The target is an ATPase from Herbidospora, possibly a single domain of it.

Target sequence: MAFPDRIERTVHIGRPQEQVWAAITTAEGLGTWFGEAAEGEVKVGGTVELSWQSGDTARLRVERLDPQSVFAYSWHIYGLPESDPRRTYVEFTLTPDAEGTSLTVVETGFAQLDHDEHAKAFDGNTRGWKHELDELVAYVHG
Starting antibody, heavy and light variable chains: VH: EVQLVESGGGVVQPGRSLRLSCAASGFKGQPKWTHWVRQAPGRGLEWVAVIHKVGGRKHYVDSVKGRFTISRDNSKNTLYLQMNSLRAEDTAVYFCASDSYKGFELMAYWGQGTLVTVSS VL: DIQMTQSPSSLSASVGDRVTITCRASQSVELEANWYQQKPGKAPNLLIFAARYLQSGVPSRFSGSGSGTEFTLTISSLQPEDFAAYYCLQDESKPYTFGQGTRLEIK

Backbone model:
């Protein structure tokens, strides 16, 4: 059985593109709406480490940074052992319009996973993006 | 480990007010969403309200809108429910509940509840 | 508001039985359905989140399935400690709503 490779979700944010961009490409933004803290520099080839007060962390390796247009990174797949080298690729795309900014997140790479791995990671991250994009919208609207 | 402890329940007359508290301990940080859930004697569970850890995002079940206010004090790790204009149908055990820290386990932690009785 | 309807509302069973409880949403909730167990005089415990994922510490005899509008909790071999009330909850849309509950009793 072929498993879906791709998660895609779009939200509209009633704020200018530059404000949305700052929310997703600064440690302050990422450490507020996405993690509870963030360290590192958002630059291609750099790493941003998100952390939560539980002690959990996530490391985002910045893959693409096209100002105010595309931000992309790769990261560890939810549910796998820390030593597993497999990654998914996350891409945010901003499209401005007259009433604000349309933001689309796409995450790909889930077809690498076997049945049990896929069910956990894909369903978890699908639900996760739904909830985290709501957090982003709230953060930007402030 | 993680504990949630409700307090402030009691017997009050209809139309009066009561403030519930939920003290959180054992968390290494604040959960993103914290909830109030109630259960009338012999009845099922009813979700009542939720608040986001950064403050202003709050949601309520329709039957309590305008009468109940959820709030939190981050410096004390305490969740509150201000209940005004209490009615007999508000009689219930009130639980506080918290999502898991990683954000996907909804209402993973619960207090043991505090009883609110609204009667003349 | 999304209504969650559980069936059956009560159920009698023996230790060792396989038990199935169903919850139906009035509109699609995708995977946003959760199952809770509550013993008399106690707070609820989370069993299953996101329709089918077992909460840490929950015995493997519990399982969840479904998506969209139909969800099922299964207990594969009942144990004495499983006699309790069970509730589904949707968290697709606020206000969040519980099913009316299923009381599981010893036969």
């Amino acid at each position: 059985m072929a498993f879906p490779d791709r998660i895609e979700r779009t939200v509209h944010i009633g704020r200018p593109q530059e404000q949305v961009w700052a929310a997703i490409t600064t440690a302050e933004g990422l450490g507020t709406w996405f993690g509870e803290a963030a360290e590192g520099e958002v630059k291609v080839g750099g790493t941003v480490e998100l952390s939560w007060q539980s002690g959990d962390t996530a490391r985002l390796r910045v893959e693409r940074l096209d100002p105010q247009s595309v931000f992309a990174y790769s990261w560890h797949i939810y549910g796998l052992p820390e030593s597993d080298p497999r990654r998914t690729y996350v891409e945010f795309t901003l499209t401005p319009d007259a009433e604000g900014t349309s933001l689309t997140v796409v995450e790909t790479g889930f077809a690498q996973l076997d049945h049990d791995e896929h069910a956990k990671a894909f369903d978890g991250n699908t639900r996760g993006w739904k909830h985290e994009l709501d957090e982003l919208v709230a953060y930007v609207h402030g | 480990e993680v504990q949630l402890v409700e307090s402030g329940g009691g017997v009050v007359q209809p139309g009066r007010s009561l403030r519930l508290s939920c003290a959180a301990s054992g968390f290494k940080g604040q959960p993103k969403w914290t909830h109030w859930v109630r259960q009338a004697p012999g009845r099922g569970l009813e979700w009542v309200a939720v608040i986001h850890k950064v403050g202003g995002r709050k949601h309520y079940v329709d039957s309590v809108k305008g009468r109940f206010t959820i709030s939190r004090d981050n410096s004390k790790n305490t969740l509150y429910l201000q209940m005004n204009s209490l009615r007999a149908e508000d009689t219930a055990v009130y639980f506080c509940a918290s999502d898991s820290y990683k954000g996907f386990e909804l209402m993973a932690y619960w207090g043991q509840g505090t009883l609110v009785t609204v009667s003349s | 508001d999304i209504q969650m309807t559980q069936s059956p509302s009560s159920l009698s069973a023996s230790v060792g039985d396989r038990v199935t409880i169903t919850c139906r949403a009035s509109q699609s909730v995708e995977l946003e359905a959760n199952w809770y167990q509550q013993k008399p005089g106690k707070a609820p415990n989370l069993l299953i989140f996101a329709a089918r994922y077992l909460q840490s510490g929950v015995p493997s005899r519990f399982s969840g399935s479904g998506s969209g509008t139909e969800f099922t909790l299964t207990i594969s071999s009942l144990q004495p400690e499983d006699f309790a009330a069970y509730y589904c909850l949707q968290d697709e849309s606020k206000p969040y709503t519980f099913g009316q509950g299923t009381r599981l009793e010893i036969k």

Every structure and every effect on binding described here is computed from models; none of it is measured.

## Heavy Lys28 to Ser

We begin with the starting antibody as the baseline, numbering residues straight along each chain. Judged against it, heavy Lys28 to Ser confers diminished predicted binding to the target. Residue 28 sits in CDR-H1. The edit trades a long, positively charged side chain for a small, neutral one. Neither the baseline nor the mutant gives a complex we can trust, so no contact explains the drop. Lys28 stays.

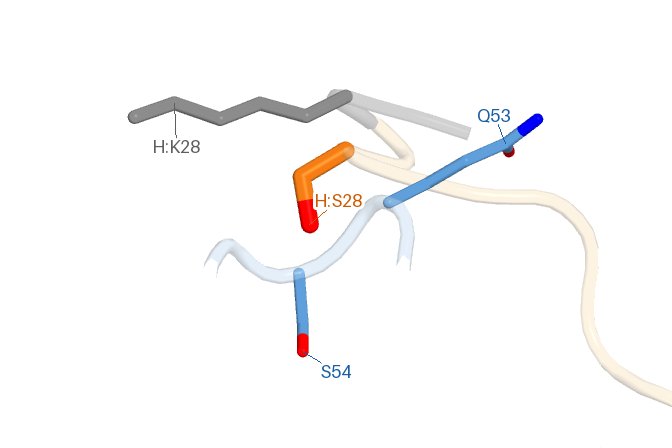
Close-up of heavy Lys28 to Ser near target Gln53 and Ser54, with the old side chain gray, the new one orange and the target blue. Here and below, any dashes link polar atoms that lie close in one sampled model; a bond that most other predictions lack is treated as absent in the text.

## Heavy Lys32 to His with light Tyr53 to Asn

The binder is altered by two edits together: heavy Lys32 to His in CDR-H1 and light Tyr53 to Asn in CDR-L2. Its predicted grip on the target is thereby loosened. The first edit swaps a firmly charged side chain for one that is mostly neutral; the second swaps an aromatic ring for a small polar group. We still lack a reliable pose on either side, and a double mutant can't tell us which edit does the harm. The baseline is unchanged.

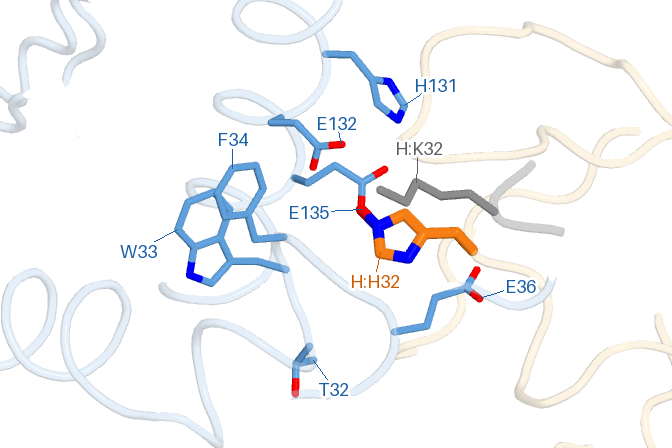
Close-up of heavy Lys32 to His, with target residues including Glu36, His131, Glu132 and Glu135.

## Heavy Glu105 to Pro

Introducing heavy Glu105 to Pro is predicted to lower binding to the target. This position is in CDR-H3, and the edit replaces a negatively charged side chain with a rigid, uncharged ring. Loss of the charge may matter, but that is only a guess: the models don't place the antibody dependably before or after the edit. Glu105 is kept.

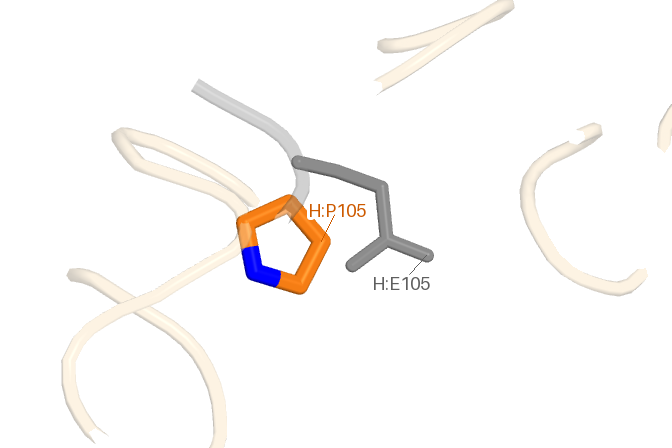
Close-up of heavy Glu105 to Pro, with no target residue close enough to be drawn.

## Light Glu92 to Gln

Judged against the baseline, light Glu92 to Gln confers essentially no change in predicted binding to the target. Here we're in CDR-L3. Gln is almost the same size as Glu and still polar, but it carries no charge. The result hints that the negative charge at this position counts for little, though without a dependable pose we can't check that against contacts. The mutant isn't carried forward, so Glu92 remains.

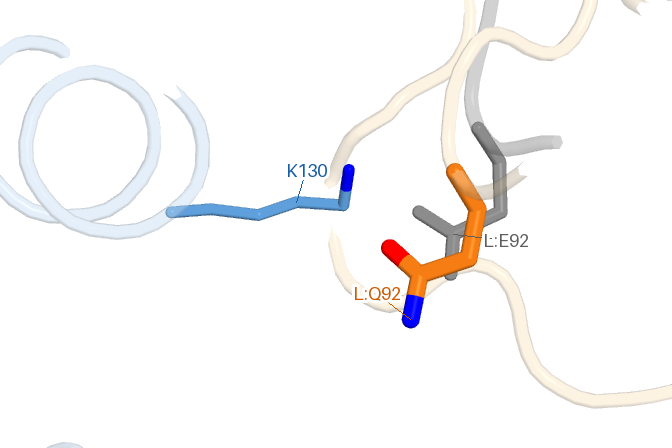
Close-up of light Glu92 to Gln, with target Lys130.

## Heavy His52 to Ser

The binder is altered by heavy His52 to Ser, in CDR-H2. Its grip on the target is thereby loosened, according to the prediction. The edit removes an aromatic ring and leaves a small hydroxyl-bearing side chain. That loss of size could cost contact, but neither model is sure enough to show what His52 touches. His52 stays in the baseline.

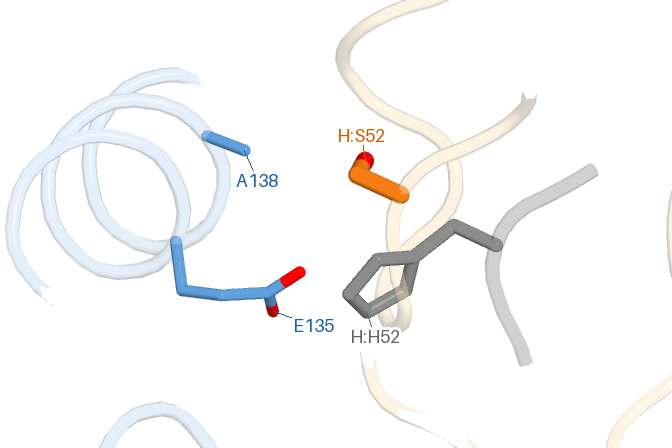
Close-up of heavy His52 to Ser, with target Glu135 and Ala138.

## Heavy Tyr101 to Leu

Introducing heavy Tyr101 to Leu is expected to lower binding to the target. Tyr101 is in CDR-H3. Leu is still greasy, but it has neither the aromatic ring nor the hydroxyl. One of those features may be useful here; with the pose still unsettled, we can't say which, or what it would meet on the target. The edit is dropped.

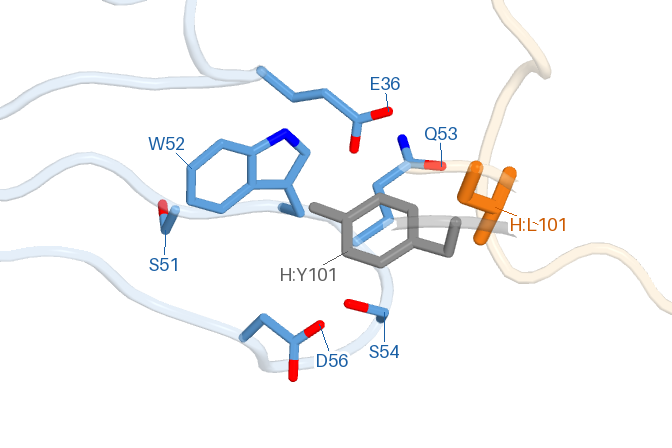
Close-up of heavy Tyr101 to Leu, with target residues including Glu36, Trp52, Gln53, Ser54 and Asp56.

## Heavy Lys53 to Arg with light Tyr53 to Lys

Judged against the baseline, heavy Lys53 to Arg together with light Tyr53 to Lys confers diminished predicted binding to the target. Two different residues share the number 53: the heavy one is in CDR-H2, the light one in CDR-L2. The heavy edit keeps a positive charge, while the light edit puts one where an aromatic ring was. Again the complex is poorly defined and the edits are paired, so blame can't be assigned. Both original residues stay.

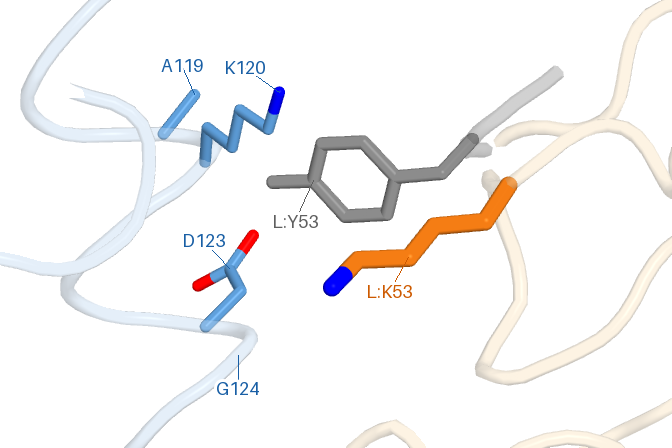
Close-up of light Tyr53 to Lys, with target Ala119, Lys120, Asp123 and Gly124.

## Light Tyr53 to Leu

The binder is altered by light Tyr53 to Leu, at that same CDR-L2 position. Its grip on the target is thereby greatly tightened, the models predict. A pose clear enough to read now appears, and in it Leu53 rests against the target's Asp123. The old Tyr has no trustworthy contact to compare. A compact, nonpolar side chain perhaps suits this spot better than a bulky aromatic, a small polar or a charged one. This mutant becomes the baseline.

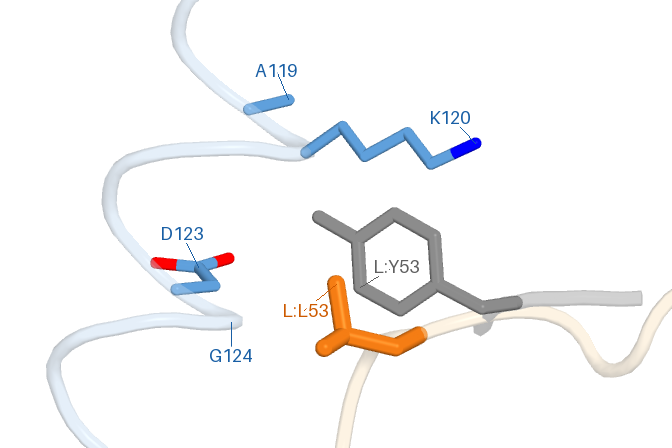
Close-up of light Tyr53 to Leu, with target Ala119, Lys120, Asp123 and Gly124.

## Light Glu32 to Phe

Introducing light Glu32 to Phe is predicted to raise binding to the target. In the baseline this CDR-L1 Glu forms a salt bridge with the target's Arg127, a hydrogen bond to His131 and a contact with Lys130. Phe gives up the charge and the hydrogen bond, but lies against Thr126, Arg127 and Lys130. Light Arg52 also gains contact with Ala119. The broad aromatic surface probably more than repays the lost polar contacts. Phe32 joins Leu53 in the baseline.

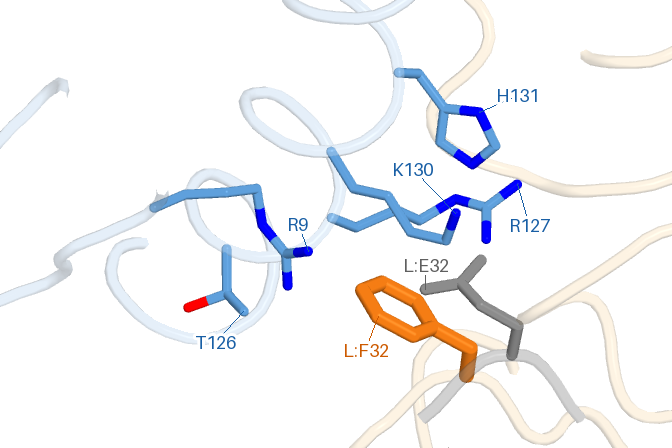
Close-up of light Glu32 to Phe, with target Arg9, Thr126, Arg127, Lys130 and His131.

## Heavy Pro31 to His

Judged against the baseline, heavy Pro31 to His confers diminished predicted binding to the target. Residue 31 is in CDR-H1, and neither Pro nor His keeps a lasting contact with the target. The edit adds a polar aromatic ring that finds no partner there. The contacts don't explain the loss, so we leave it unexplained and keep Pro31.

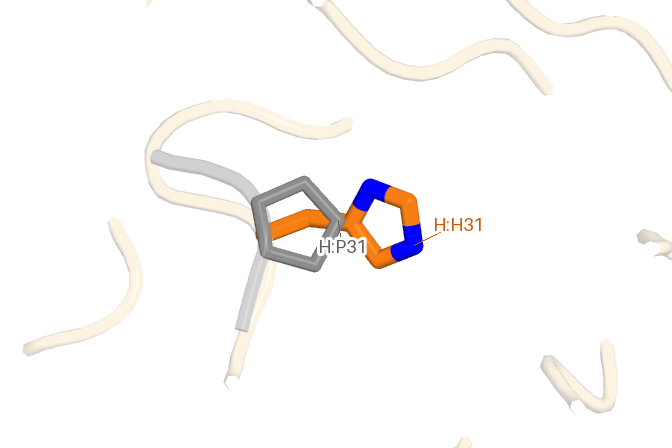
Close-up of heavy Pro31 to His, with no target residue close enough to be drawn.

## Light Leu31 to Ile with light Phe32 to Tyr

The binder is altered by light Leu31 to Ile and light Phe32 to Tyr, neighbors in CDR-L1. Its predicted grip on the target is thereby loosened, and by a large margin. Ile31 touches the same target residues as Leu31, Asp123 and Thr126. Tyr32 keeps Arg127 and Lys130 and adds a hydrogen bond to the backbone of Thr126, while light Asp91 gains one to His131. Across the interface, heavy Lys102 loses its contact with Trp52. That is a small loss for so large a drop, and the pair can't be separated. The baseline holds.

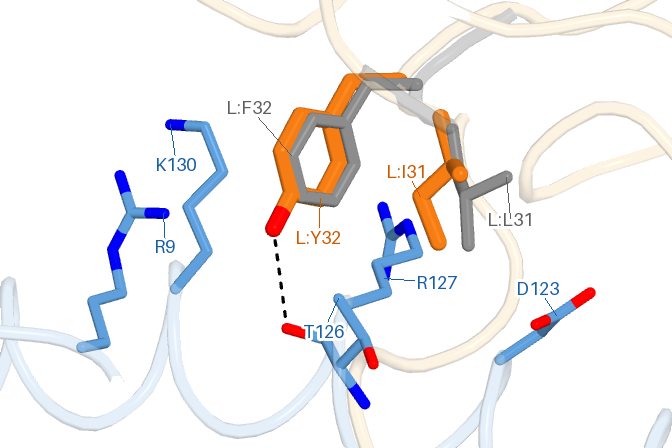
Close-up of light Leu31 to Ile and light Phe32 to Tyr, with target Arg9, Asp123, Thr126, Arg127 and Lys130.

## Light Phe32 to Tyr with light Asp91 to Gln

Introducing light Phe32 to Tyr and light Asp91 to Gln together is predicted to lower binding to the target severely. In the baseline, Phe32 lies against Thr126, Arg127 and Lys130, and Asp91, in CDR-L3, makes a salt bridge with Arg127. The double mutant no longer yields a pose we can rely on. Gln is neutral and can't replace that salt bridge, which may be part of the trouble, but Tyr32 changes too. Neither edit is kept.

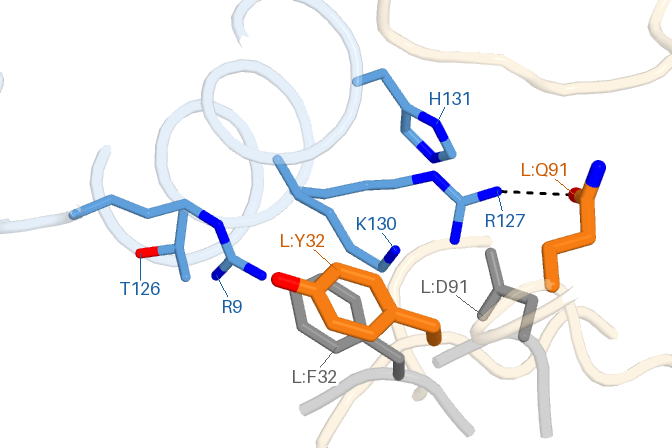
Close-up of light Phe32 to Tyr and light Asp91 to Gln, with target Arg9, Thr126, Arg127, Lys130 and His131.

## Heavy Gly55 to Asn

Judged against the baseline, heavy Gly55 to Asn confers diminished predicted binding to the target. Gly55, in CDR-H2, has no lasting target contact, and Asn55 only grazes Ala138. The bigger changes are elsewhere. Heavy Lys32 loses its salt bridge with Glu132, heavy Arg57 loses one with Glu135, and heavy Tyr101 loses a hydrogen bond to Glu36. New backbone hydrogen bonds from heavy Lys28 to Ser54 and heavy Gln30 to Glu36 appear, along with Gln30 contact on Glu36. Losing two charge pairs probably outweighs those gains. Gly55 stays.

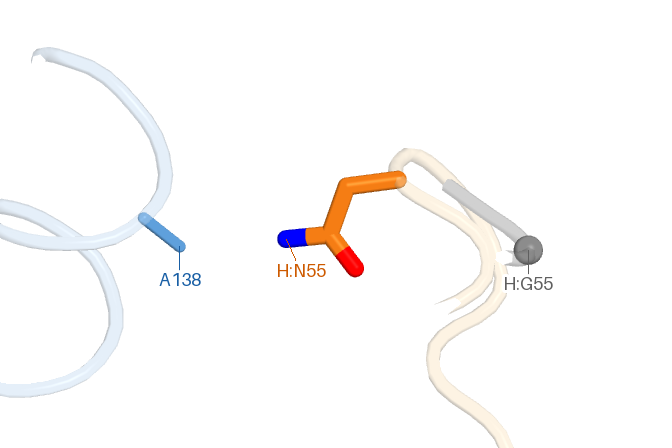
Close-up of heavy Gly55 to Asn, with the old binder laid onto the new pose and target Ala138 drawn.

## Heavy Tyr101 to Ser with heavy Phe104 to Asp

The binder is altered by heavy Tyr101 to Ser and heavy Phe104 to Asp, both in CDR-H3. Its grip on the target is thereby tightened, by prediction. Yet Tyr101 gives up contacts with Trp52 and Ser54 and hydrogen bonds to Glu36 and the backbone of Gln53; Ser101 merely brushes Ser54. Phe104 leaves Tyr78, though residue 104 keeps its backbone hydrogen bond to Arg127. Heavy His52 loses contact with Glu135, and heavy Lys102 its salt bridge with Asp56. The one listed gain is a hydrogen bond from light Asp91 to His131. The contacts don't account for the improvement, and the edits can't be separated. Both enter the baseline.

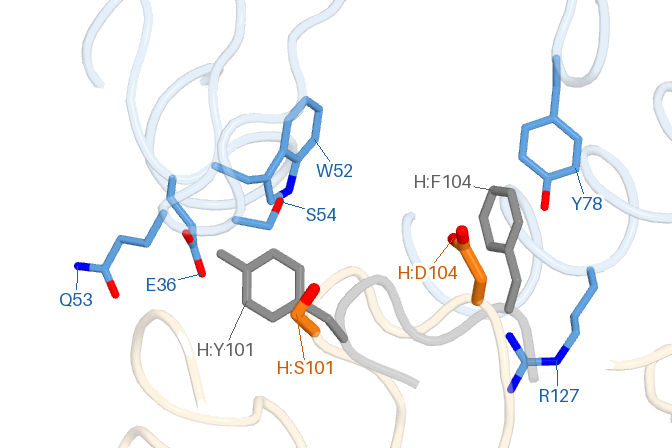
Close-up of heavy Tyr101 to Ser and heavy Phe104 to Asp, with target Glu36, Trp52, Gln53, Ser54, Tyr78 and Arg127.

## Heavy His52 to Lys

Introducing heavy His52 to Lys is predicted to lower binding to the target by a wide margin. His52 makes a hydrogen bond to Glu135; Lys52 makes a salt bridge with that same residue and lies against it. Heavy Trp33, Lys53 and Asp104 also pick up contacts, with Glu135, Gln53 and Tyr78. On paper this looks like a gain, so the contacts don't explain the loss. His52 remains.

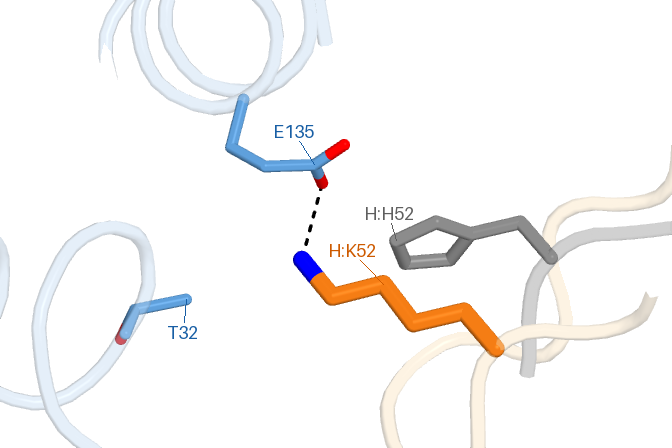
Close-up of heavy His52 to Lys, with target Thr32 and Glu135.

## Heavy Gly103 to Phe

Judged against the baseline, heavy Gly103 to Phe confers diminished predicted binding to the target. In CDR-H3, Gly103 makes a backbone hydrogen bond to Arg127. Phe103 loses it and settles against Tyr78 instead. Heavy Asp104 now lies near Glu132, and two negative charges that close should repel, a likely part of the cost. Gly103 is retained.

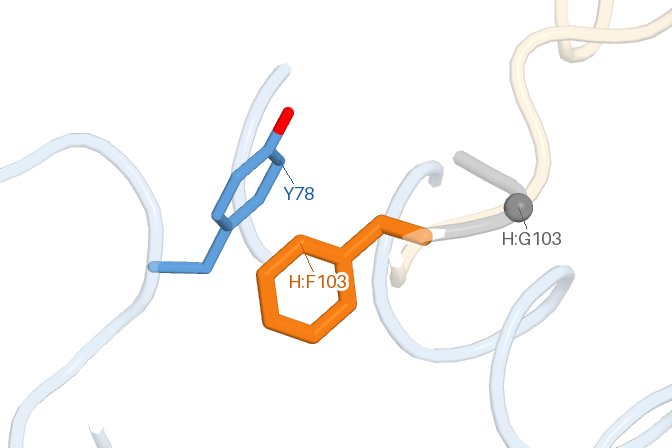
Close-up of heavy Gly103 to Phe, with the old binder laid onto the new pose and target Tyr78 drawn.

## What this target wants

The best design overall therefore carries light Tyr53 to Leu, light Glu32 to Phe, heavy Tyr101 to Ser and heavy Phe104 to Asp. Its predicted binding is far stronger than the starting antibody's.

Final antibody, heavy and light variable chains: VH: EVQLVESGGGVVQPGRSLRLSCAASGFKGQPKWTHWVRQAPGRGLEWVAVIHKVGGRKHYVDSVKGRFTISRDNSKNTLYLQMNSLRAEDTAVYFCASDSSKGDELMAYWGQGTLVTVSS VL: DIQMTQSPSSLSASVGDRVTITCRASQSVELFANWYQQKPGKAPNLLIFAARLLQSGVPSRFSGSGSGTEFTLTISSLQPEDFAAYYCLQDESKPYTFGQGTRLEIK

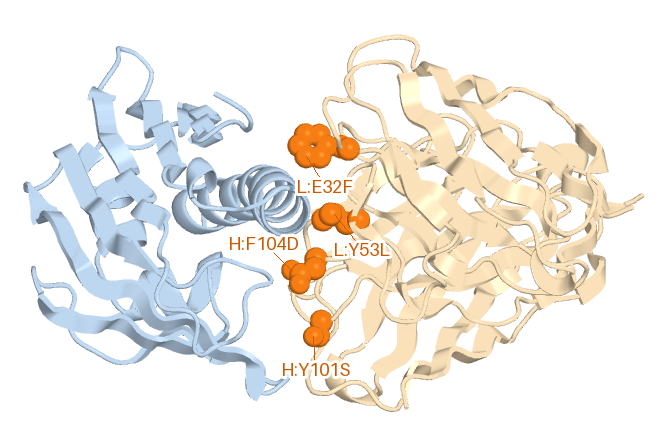
The whole final complex, target pale blue and binder pale orange, with the side chains changed from the start as orange spheres.

The predictions favor a light chain with nonpolar side chains at two positions: Leu53 against Lys120 and Asp123, and Phe32 over Arg9, Thr126, Arg127 and Lys130. Asn and Lys at light 53 fare worse, though each was tried with a second edit. Tyr at light 32 also fares badly, but again only in pairs. An acid at light 91 fits Arg127 and His131.

On the heavy chain, they favor positive charge facing the target's acids: Lys32 and Arg57 toward Glu132 and Glu135, and Lys53 toward Glu36. More charge isn't always better, since His52 outperforms Lys as well as Ser. Gly is preferred at heavy 55 and 103. Ser101 with Asp104 helps as a pair, for reasons still unclear, while Leu101 alone hurt the starting antibody.

What to avoid, then, is bulk at those glycines and any edit that disturbs the charge pairs. Whether any of these antibodies truly binds remains unknown.